The target is a clan AA aspartic protease from Bacteroidota, or possibly one domain of it.

Target sequence: MIHANIQLLNGDDVVFARRNVIGEDEIRQIEISMLVDSGAIMLTINEEIRKALGLEIIDYRPSQLAAWKSIELPVAGTLEVRYEGRFCTTNALVLPDDSEPLLGAIPMEEMDLWIHPARNMLTAVHPEGPVMSLK

The starting binder, a 75-residue minibinder: SIEEEVKKYMEKIKNAKSKEEVFKLVNEIKEKFGKDVTIARYIIRDYEDGKETLTIIVIVNFKESGSSLTATVKL

In silico complex, binder last:
Amino acid sequence: MIHANIQLLNGDDVVFARRNVIGEDEIRQIEISMLVDSGAIMLTINEEIRKALGLEIIDYRPSQLAAWKSIELPVAGTLEVRYEGRFCTTNALVLPDDSEPLLGAIPMEEMDLWIHPARNMLTAVHPEGPVMSLK
Amino acid sequence: SIEEEVKKYMEKIKNAKSKEEVFKLVNEIKEKFGKDVTIARYIIRDYEDGKETLTIIVIVNFKESGSSLTATVKL
Repeated sequence: MIHANIQLLNGDDVVFARRNVIGEDEIRQIEISMLVDSGAIMLTINEEIRKALGLEIIDYRPSQLAAWKSIELPVAGTLEVRYEGRFCTTNALVLPDDSEPLLGAIPMEEMDLWIHPARNMLTAVHPEGPVMSLK
Repeated sequence: SIEEEVKKYMEKIKNAKSKEEVFKLVNEIKEKFGKDVTIARYIIRDYEDGKETLTIIVIVNFKESGSSLTATVKL
């Protein structure tokens, strides 16, 4: 299992700070250990993290837990995600309290990150900066 | 206070008889107190022997104080 130290910021606060509506010290943010799980499509956080960041619920999405059990999960937004000089803006699925937060495929692809096969850690796919295939 | 008013809504949610009643009450909280709170809800659908059981969890977080209220209803 691979964990990474990820900085999460309230996306609205970042915008308001950029526009001098609030100070940069007022941006709600946390730095947490996230499980790197490319099988989890979206960034996934828990209710404690959502509360700490002051994020609004902007959508709901169904998820299948078992053959006869499903859950409709809140989608929180918007977040800025930062890791080792890279960032993206995304939304997050919100799991019940004490659920482990997950760094999913969407933020990994947006930041051009992967699990390095030799080092077994979250690293940049292209060391010089993000390079997206346009094919 | 805003917390006391929201608490009254949360008690109504706990005693709701339908999903539609829960959603109506949540929308009223959002309409009246949307600037003061954030609201999250979870809906768990469990199917057993052809019977659907819904569990709805509503969490209201107060922005200023950081406190939260939770209501759970099983339908």

The site centres on an exposed strand edge around target S70 to E72, which pairs with the binder's first strand. Nearby, target L73, P74, V94, L95 and P96 form a hydrophobic patch, and a target helix presents E47, R50 and K51. All structures and binding changes here are computed, and none is confirmed by measurement.

Each trial makes replacements in the incumbent, the best binder so far, and is compared with it.

Could R41P+Y47Q cost the binder some of its grip on the target?

Result: Yes, the predicted grip loosens greatly. In the incumbent's first strand, R41 rests on target Y60 and forms a salt bridge with target E72, while Y47 lies against target W68 and hydrogen-bonds to its backbone. The variant has no reliable modelled placement. Proline suits strands poorly, but either replacement could be responsible.

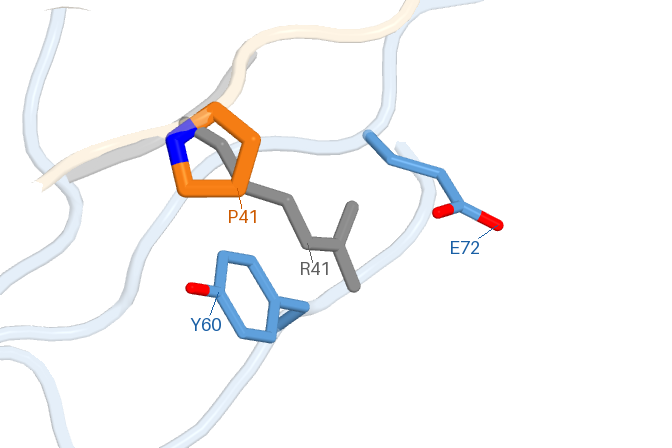
R41P beside target Y60 and E72, with the old side chain gray, the new one orange and target residues blue. Dashes in these pictures mark polar contacts in a single prediction; the description keeps to bonds found in a majority of the models.

Hypothetically, would R41F+I59K make binding worse or better?

Result: Worse, by prediction. Phenylalanine cannot keep the salt bridge to target E72. Lysine might seem a good partner for target E47, which I59 touches from the binder's second strand, but no dependable complex emerges to show such a pairing.

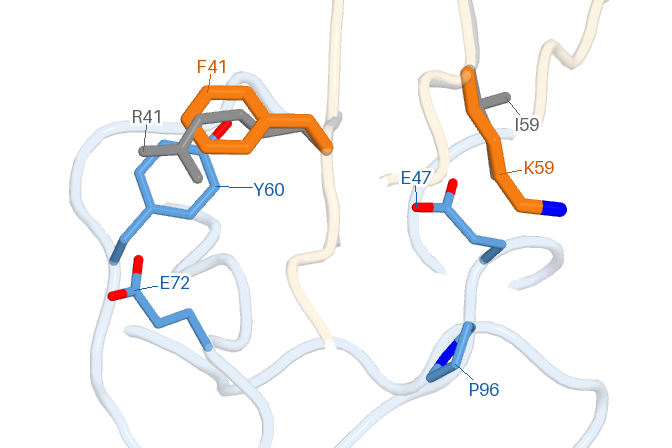
R41F+I59K with target E47, Y60, E72 and P96.

What does Y42R+Y47W do to complex formation?

Result: It is predicted to be strongly disfavoured. Binder Y42 covers the hydrophobic patch and hydrogen-bonds to target E47. Putting a charge on that patch is plausibly costly, though the variant's position is uncertain and the bulkier W47 may contribute.

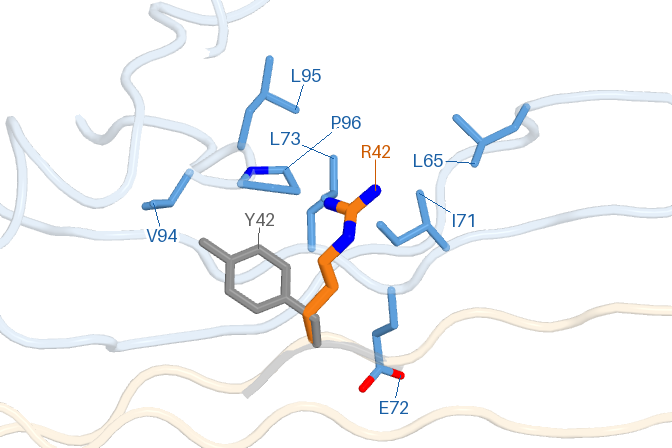
Y42R, laid onto the incumbent's pose, near target L73, V94, L95 and P96.

Is the R41E+I59Y variant better, worse or the same as the incumbent?

Result: Its predicted binding is far worse. A negative charge now replaces the partner of target E72, inviting repulsion, and a large ring replaces binder I59. With no trustworthy bound structure, the two effects cannot be separated.

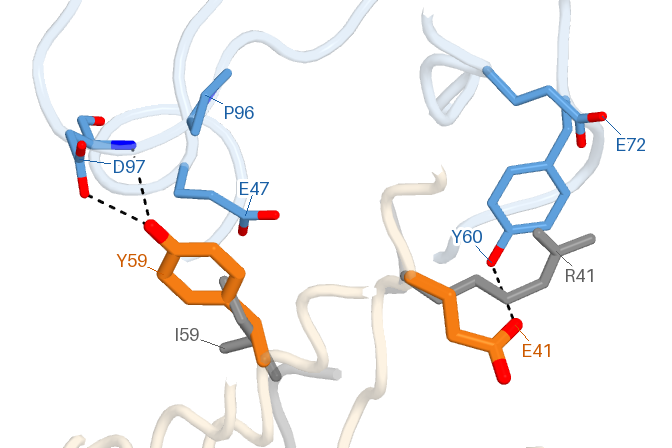
R41E+I59Y with target E47, Y60, E72, P96 and D97.

Could F23E weaken the binder's hold?

Result: No, the predicted hold stays about as before. This position in the binder's second helix makes no consistent target contact with either side chain, which probably explains the tolerance.

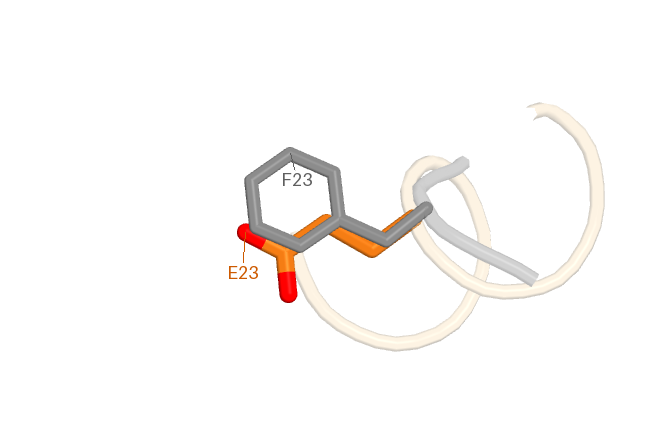
F23E, with no target residue close enough to draw.

Would Y47F make this a worse binder or a better one?

Result: Neither, as predicted binding is much the same. Binder F47 keeps both the backbone hydrogen bond and the packing with target W68, so the tyrosine hydroxyl appears dispensable.

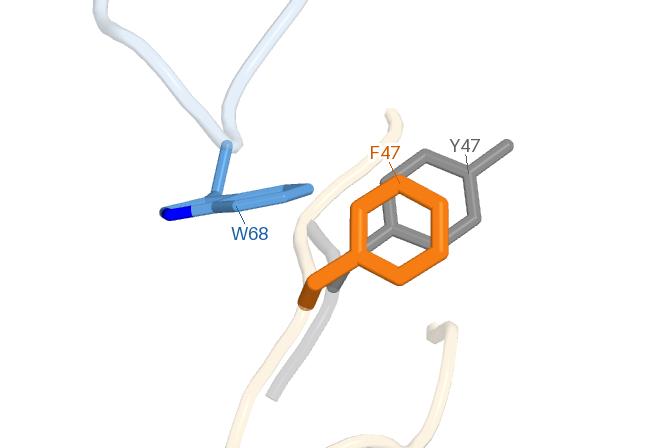
Y47F beside target W68.

How does I43A+K63E affect complex formation?

Result: It is predicted to be disfavoured, and the variant's placement is unsure. Binder I43 touches target E72 and pairs with its backbone, and alanine is a weaker strand former. In a binder loop, K63E turns a salt bridge with target E56 into a meeting of like charges. Either could hurt.

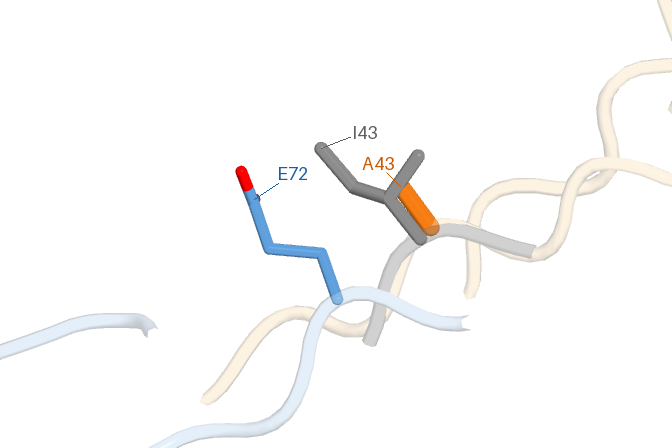
I43A beside target E72.

Does R41L+I44F bind better, worse or the same?

Result: Far worse, in the prediction. Leucine gives up the charge that pairs with target E72, while phenylalanine may crowd the space where binder I44 meets target K69 and I71. No convincing complex is available to check either idea.

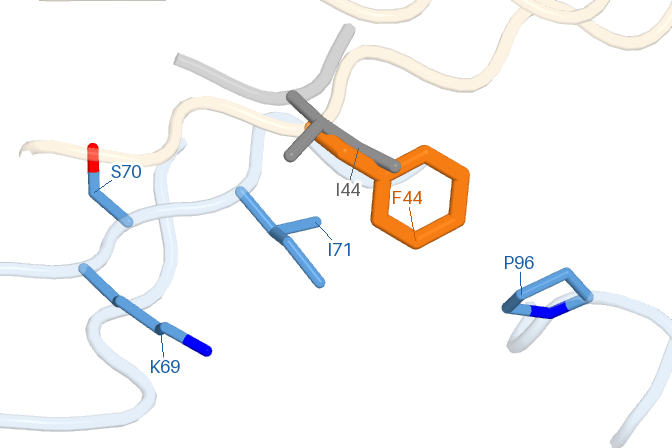
I44F with target K69, S70, I71 and P96.

Might I43V+Y47L loosen the binder's grip?

Result: No, the predicted grip tightens, and this variant becomes the incumbent. Binder V43 loses side-chain packing on target E72 but keeps the backbone bond, and L47 retains both contacts with target W68. Elsewhere, binder N61 gains a hydrogen bond to target E47. That bond may help, but neither replacement can be credited alone.

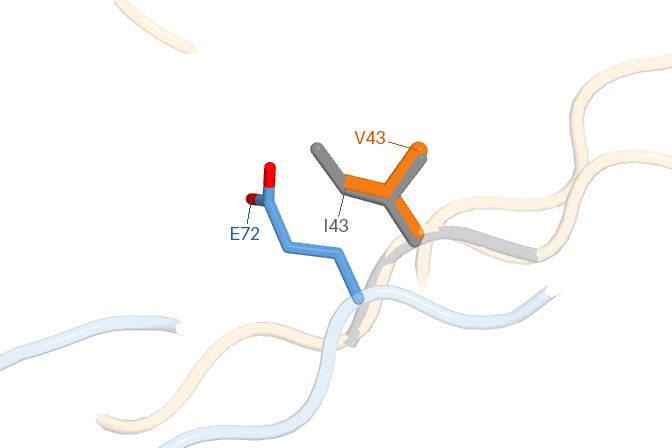
I43V beside target E72.

Would R41A+G66V leave binding worse or better?

Result: Much worse, as modelled, with no credible bound arrangement. Alanine removes the side chain that reaches target Y60 and E72. In the binder's third strand, G66 hydrogen-bonds through its backbone to target K51, an approach that a branched valine might obstruct.

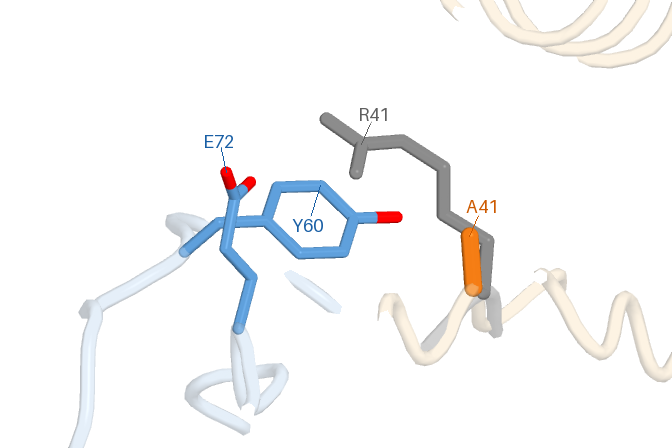
R41A with target Y60 and E72.

What is the effect of Y42W+L47E on complex formation?

Result: It is predicted to be strongly favoured, making this the new incumbent. Binder W42 trades tyrosine's hydrogen bond with target E47 for packing against it, still covers the hydrophobic patch, and adds a hydrogen bond to the backbone of target V94. Binder E47 stops packing on target W68 but keeps the backbone bond. Tryptophan's broad ring and NH donor offer a plausible explanation, although the replacements are not tested separately.

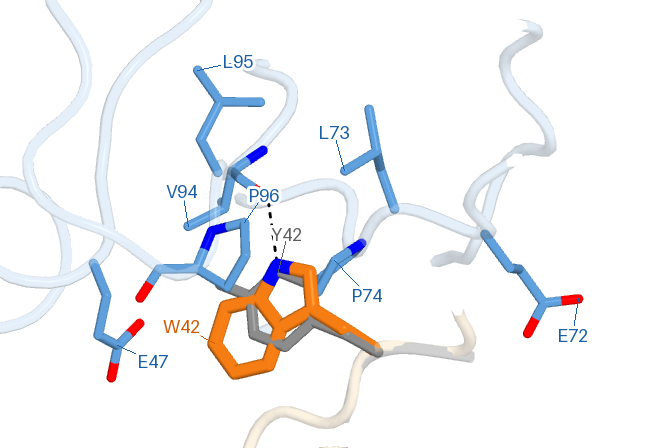
Y42W with target E47, L73, P74, V94, L95 and P96.

Is R41K+S67A better than the incumbent, worse or the same?

Result: Predicted binding is far worse. Binder K41 still lies on target Y60 but, despite its charge, loses the salt bridge to target E72. Binder position 67 only grazes target K51, before and after. Binder K63 also loses its bridge to target E56, while binder I57 gains contact with target P96. Lysine may lack the reach and geometry of arginine.

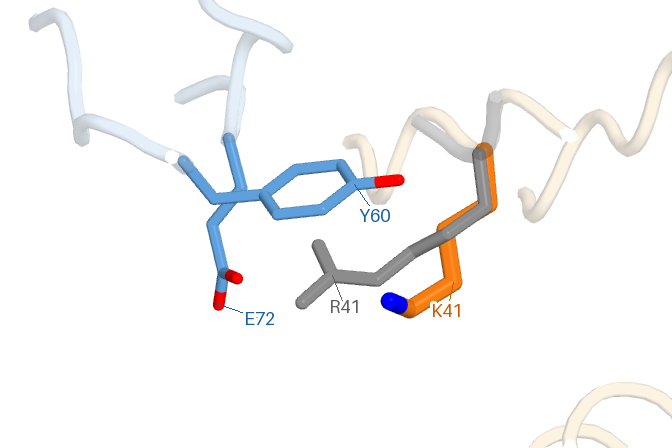
R41K with target Y60 and E72.

Could R41I cost the binder some grip?

Result: Yes, the predicted grip loosens sharply. Binder I41 merely brushes target Y60, E72 and P74, with no salt bridge. Again binder K63 loses target E56 and binder I57 meets target P96, suggesting a shifted interface. This lone replacement shows that position 41 matters in its own right.

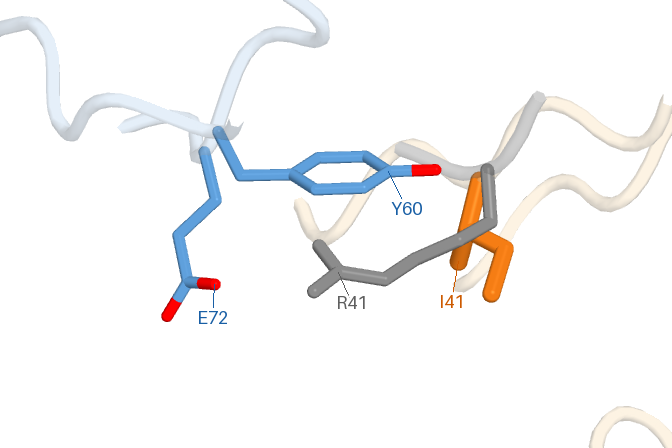
R41I with target Y60 and E72.

Hypothetically, does W42H+R45Y worsen binding or improve it?

Result: It greatly worsens predicted binding, leaving the complex ill defined. Histidine offers the hydrophobic patch a smaller, more polar ring than tryptophan, a likely cost. Binder R45 pairs with target S70 through its backbone, so the incumbent's contacts say little about tyrosine there.

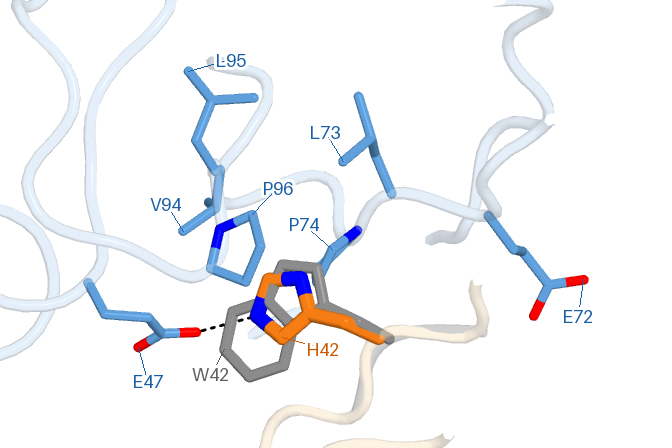
W42H with target E47, L73, P74, V94, L95 and P96.

What happens to complex formation with F23A+I44L?

Result: It is predicted to be disfavoured. Binder F23 only skims target E72 in this incumbent, and A23 makes no lasting contact. Binder I44 sits against target I71, whereas L44 only lightly touches target L65, S70 and I71. Given the earlier tolerance of F23E, leucine's different shape is the likelier cause.

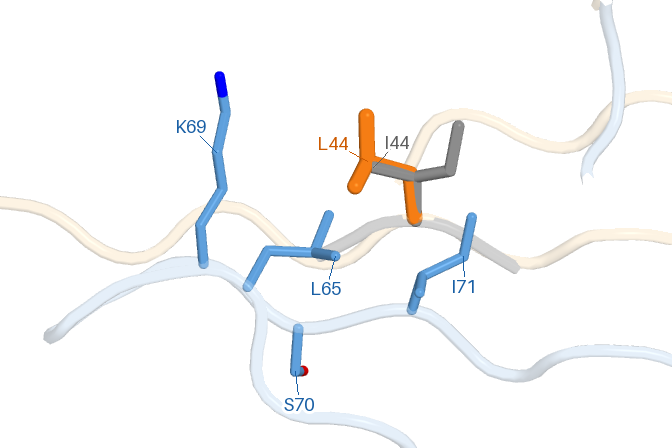
I44L with target L65, K69, S70 and I71.

Is the I44N variant better, worse or the same?

Result: Far worse, by prediction. Binder N44 still packs against target I71, so the contacts alone do not explain the drop. A polar amide is probably a poor partner for that hydrophobic side chain, and asparagine favours strands less than isoleucine does.

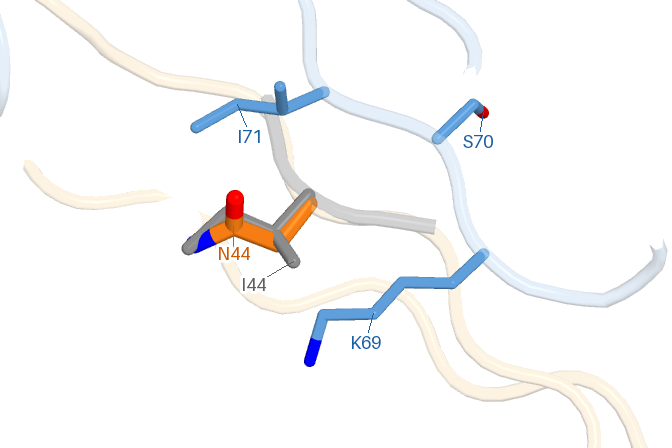
I44N with target K69, S70 and I71.

Could D46E slacken the binder's hold?

Result: No, the predicted hold tightens, and this variant becomes the incumbent. Both acids at binder position 46 pack on target K69 and form a salt bridge with it, so no new contact accounts for the gain. Glutamate's extra reach or greater strand preference may help.

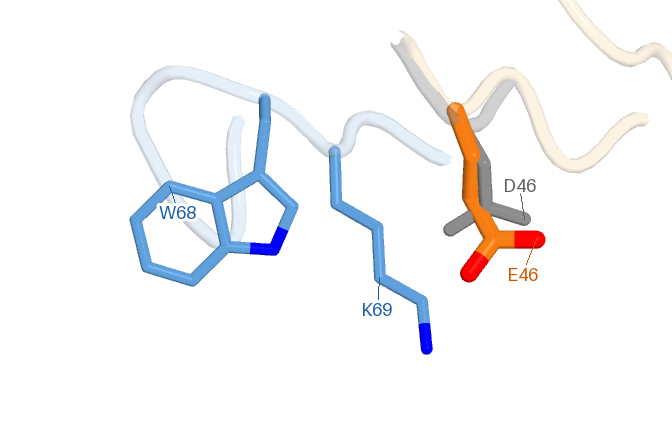
D46E with target W68 and K69.

The best design overall carries Y42W+I43V+D46E+Y47E relative to the start. It is predicted to bind far better, and its interface is modelled with confidence.

Final sequence: SIEEEVKKYMEKIKNAKSKEEVFKLVNEIKEKFGKDVTIARWVIREEEDGKETLTIIVIVNFKESGSSLTATVKL

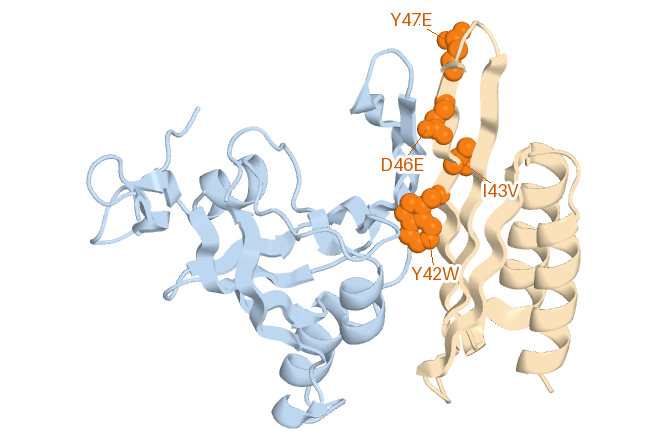
The whole final complex, with the target pale blue, the binder pale orange and side chains that differ from the start as orange spheres.

The predictions favour a binder that extends the target's sheet, with backbone bonds from binder positions 43, 45 and 47 to target E72, S70 and W68. Along that strand, they favour arginine at 41 for target Y60 and E72, a large aromatic at 42 for the hydrophobic patch (tryptophan in the best design), isoleucine at 44 for target I71, and glutamate over aspartate at 46 for target K69. Binder position 47 accepts varied side chains, and position 23 appears to matter little. Around this core, the best design has binder T38 bonding to target R50, N61 to target E47, G66 and S68 to target K51, and K63 to target E56.

The clearest things to avoid, by these predictions, are losing binder R41, since even the lysine variant fares badly, and putting a polar residue at 44. Paired replacements also warn, less directly, against charged or smaller polar residues at 42, leucine or phenylalanine at 44, a charge reversal at 63 and bulk at 66.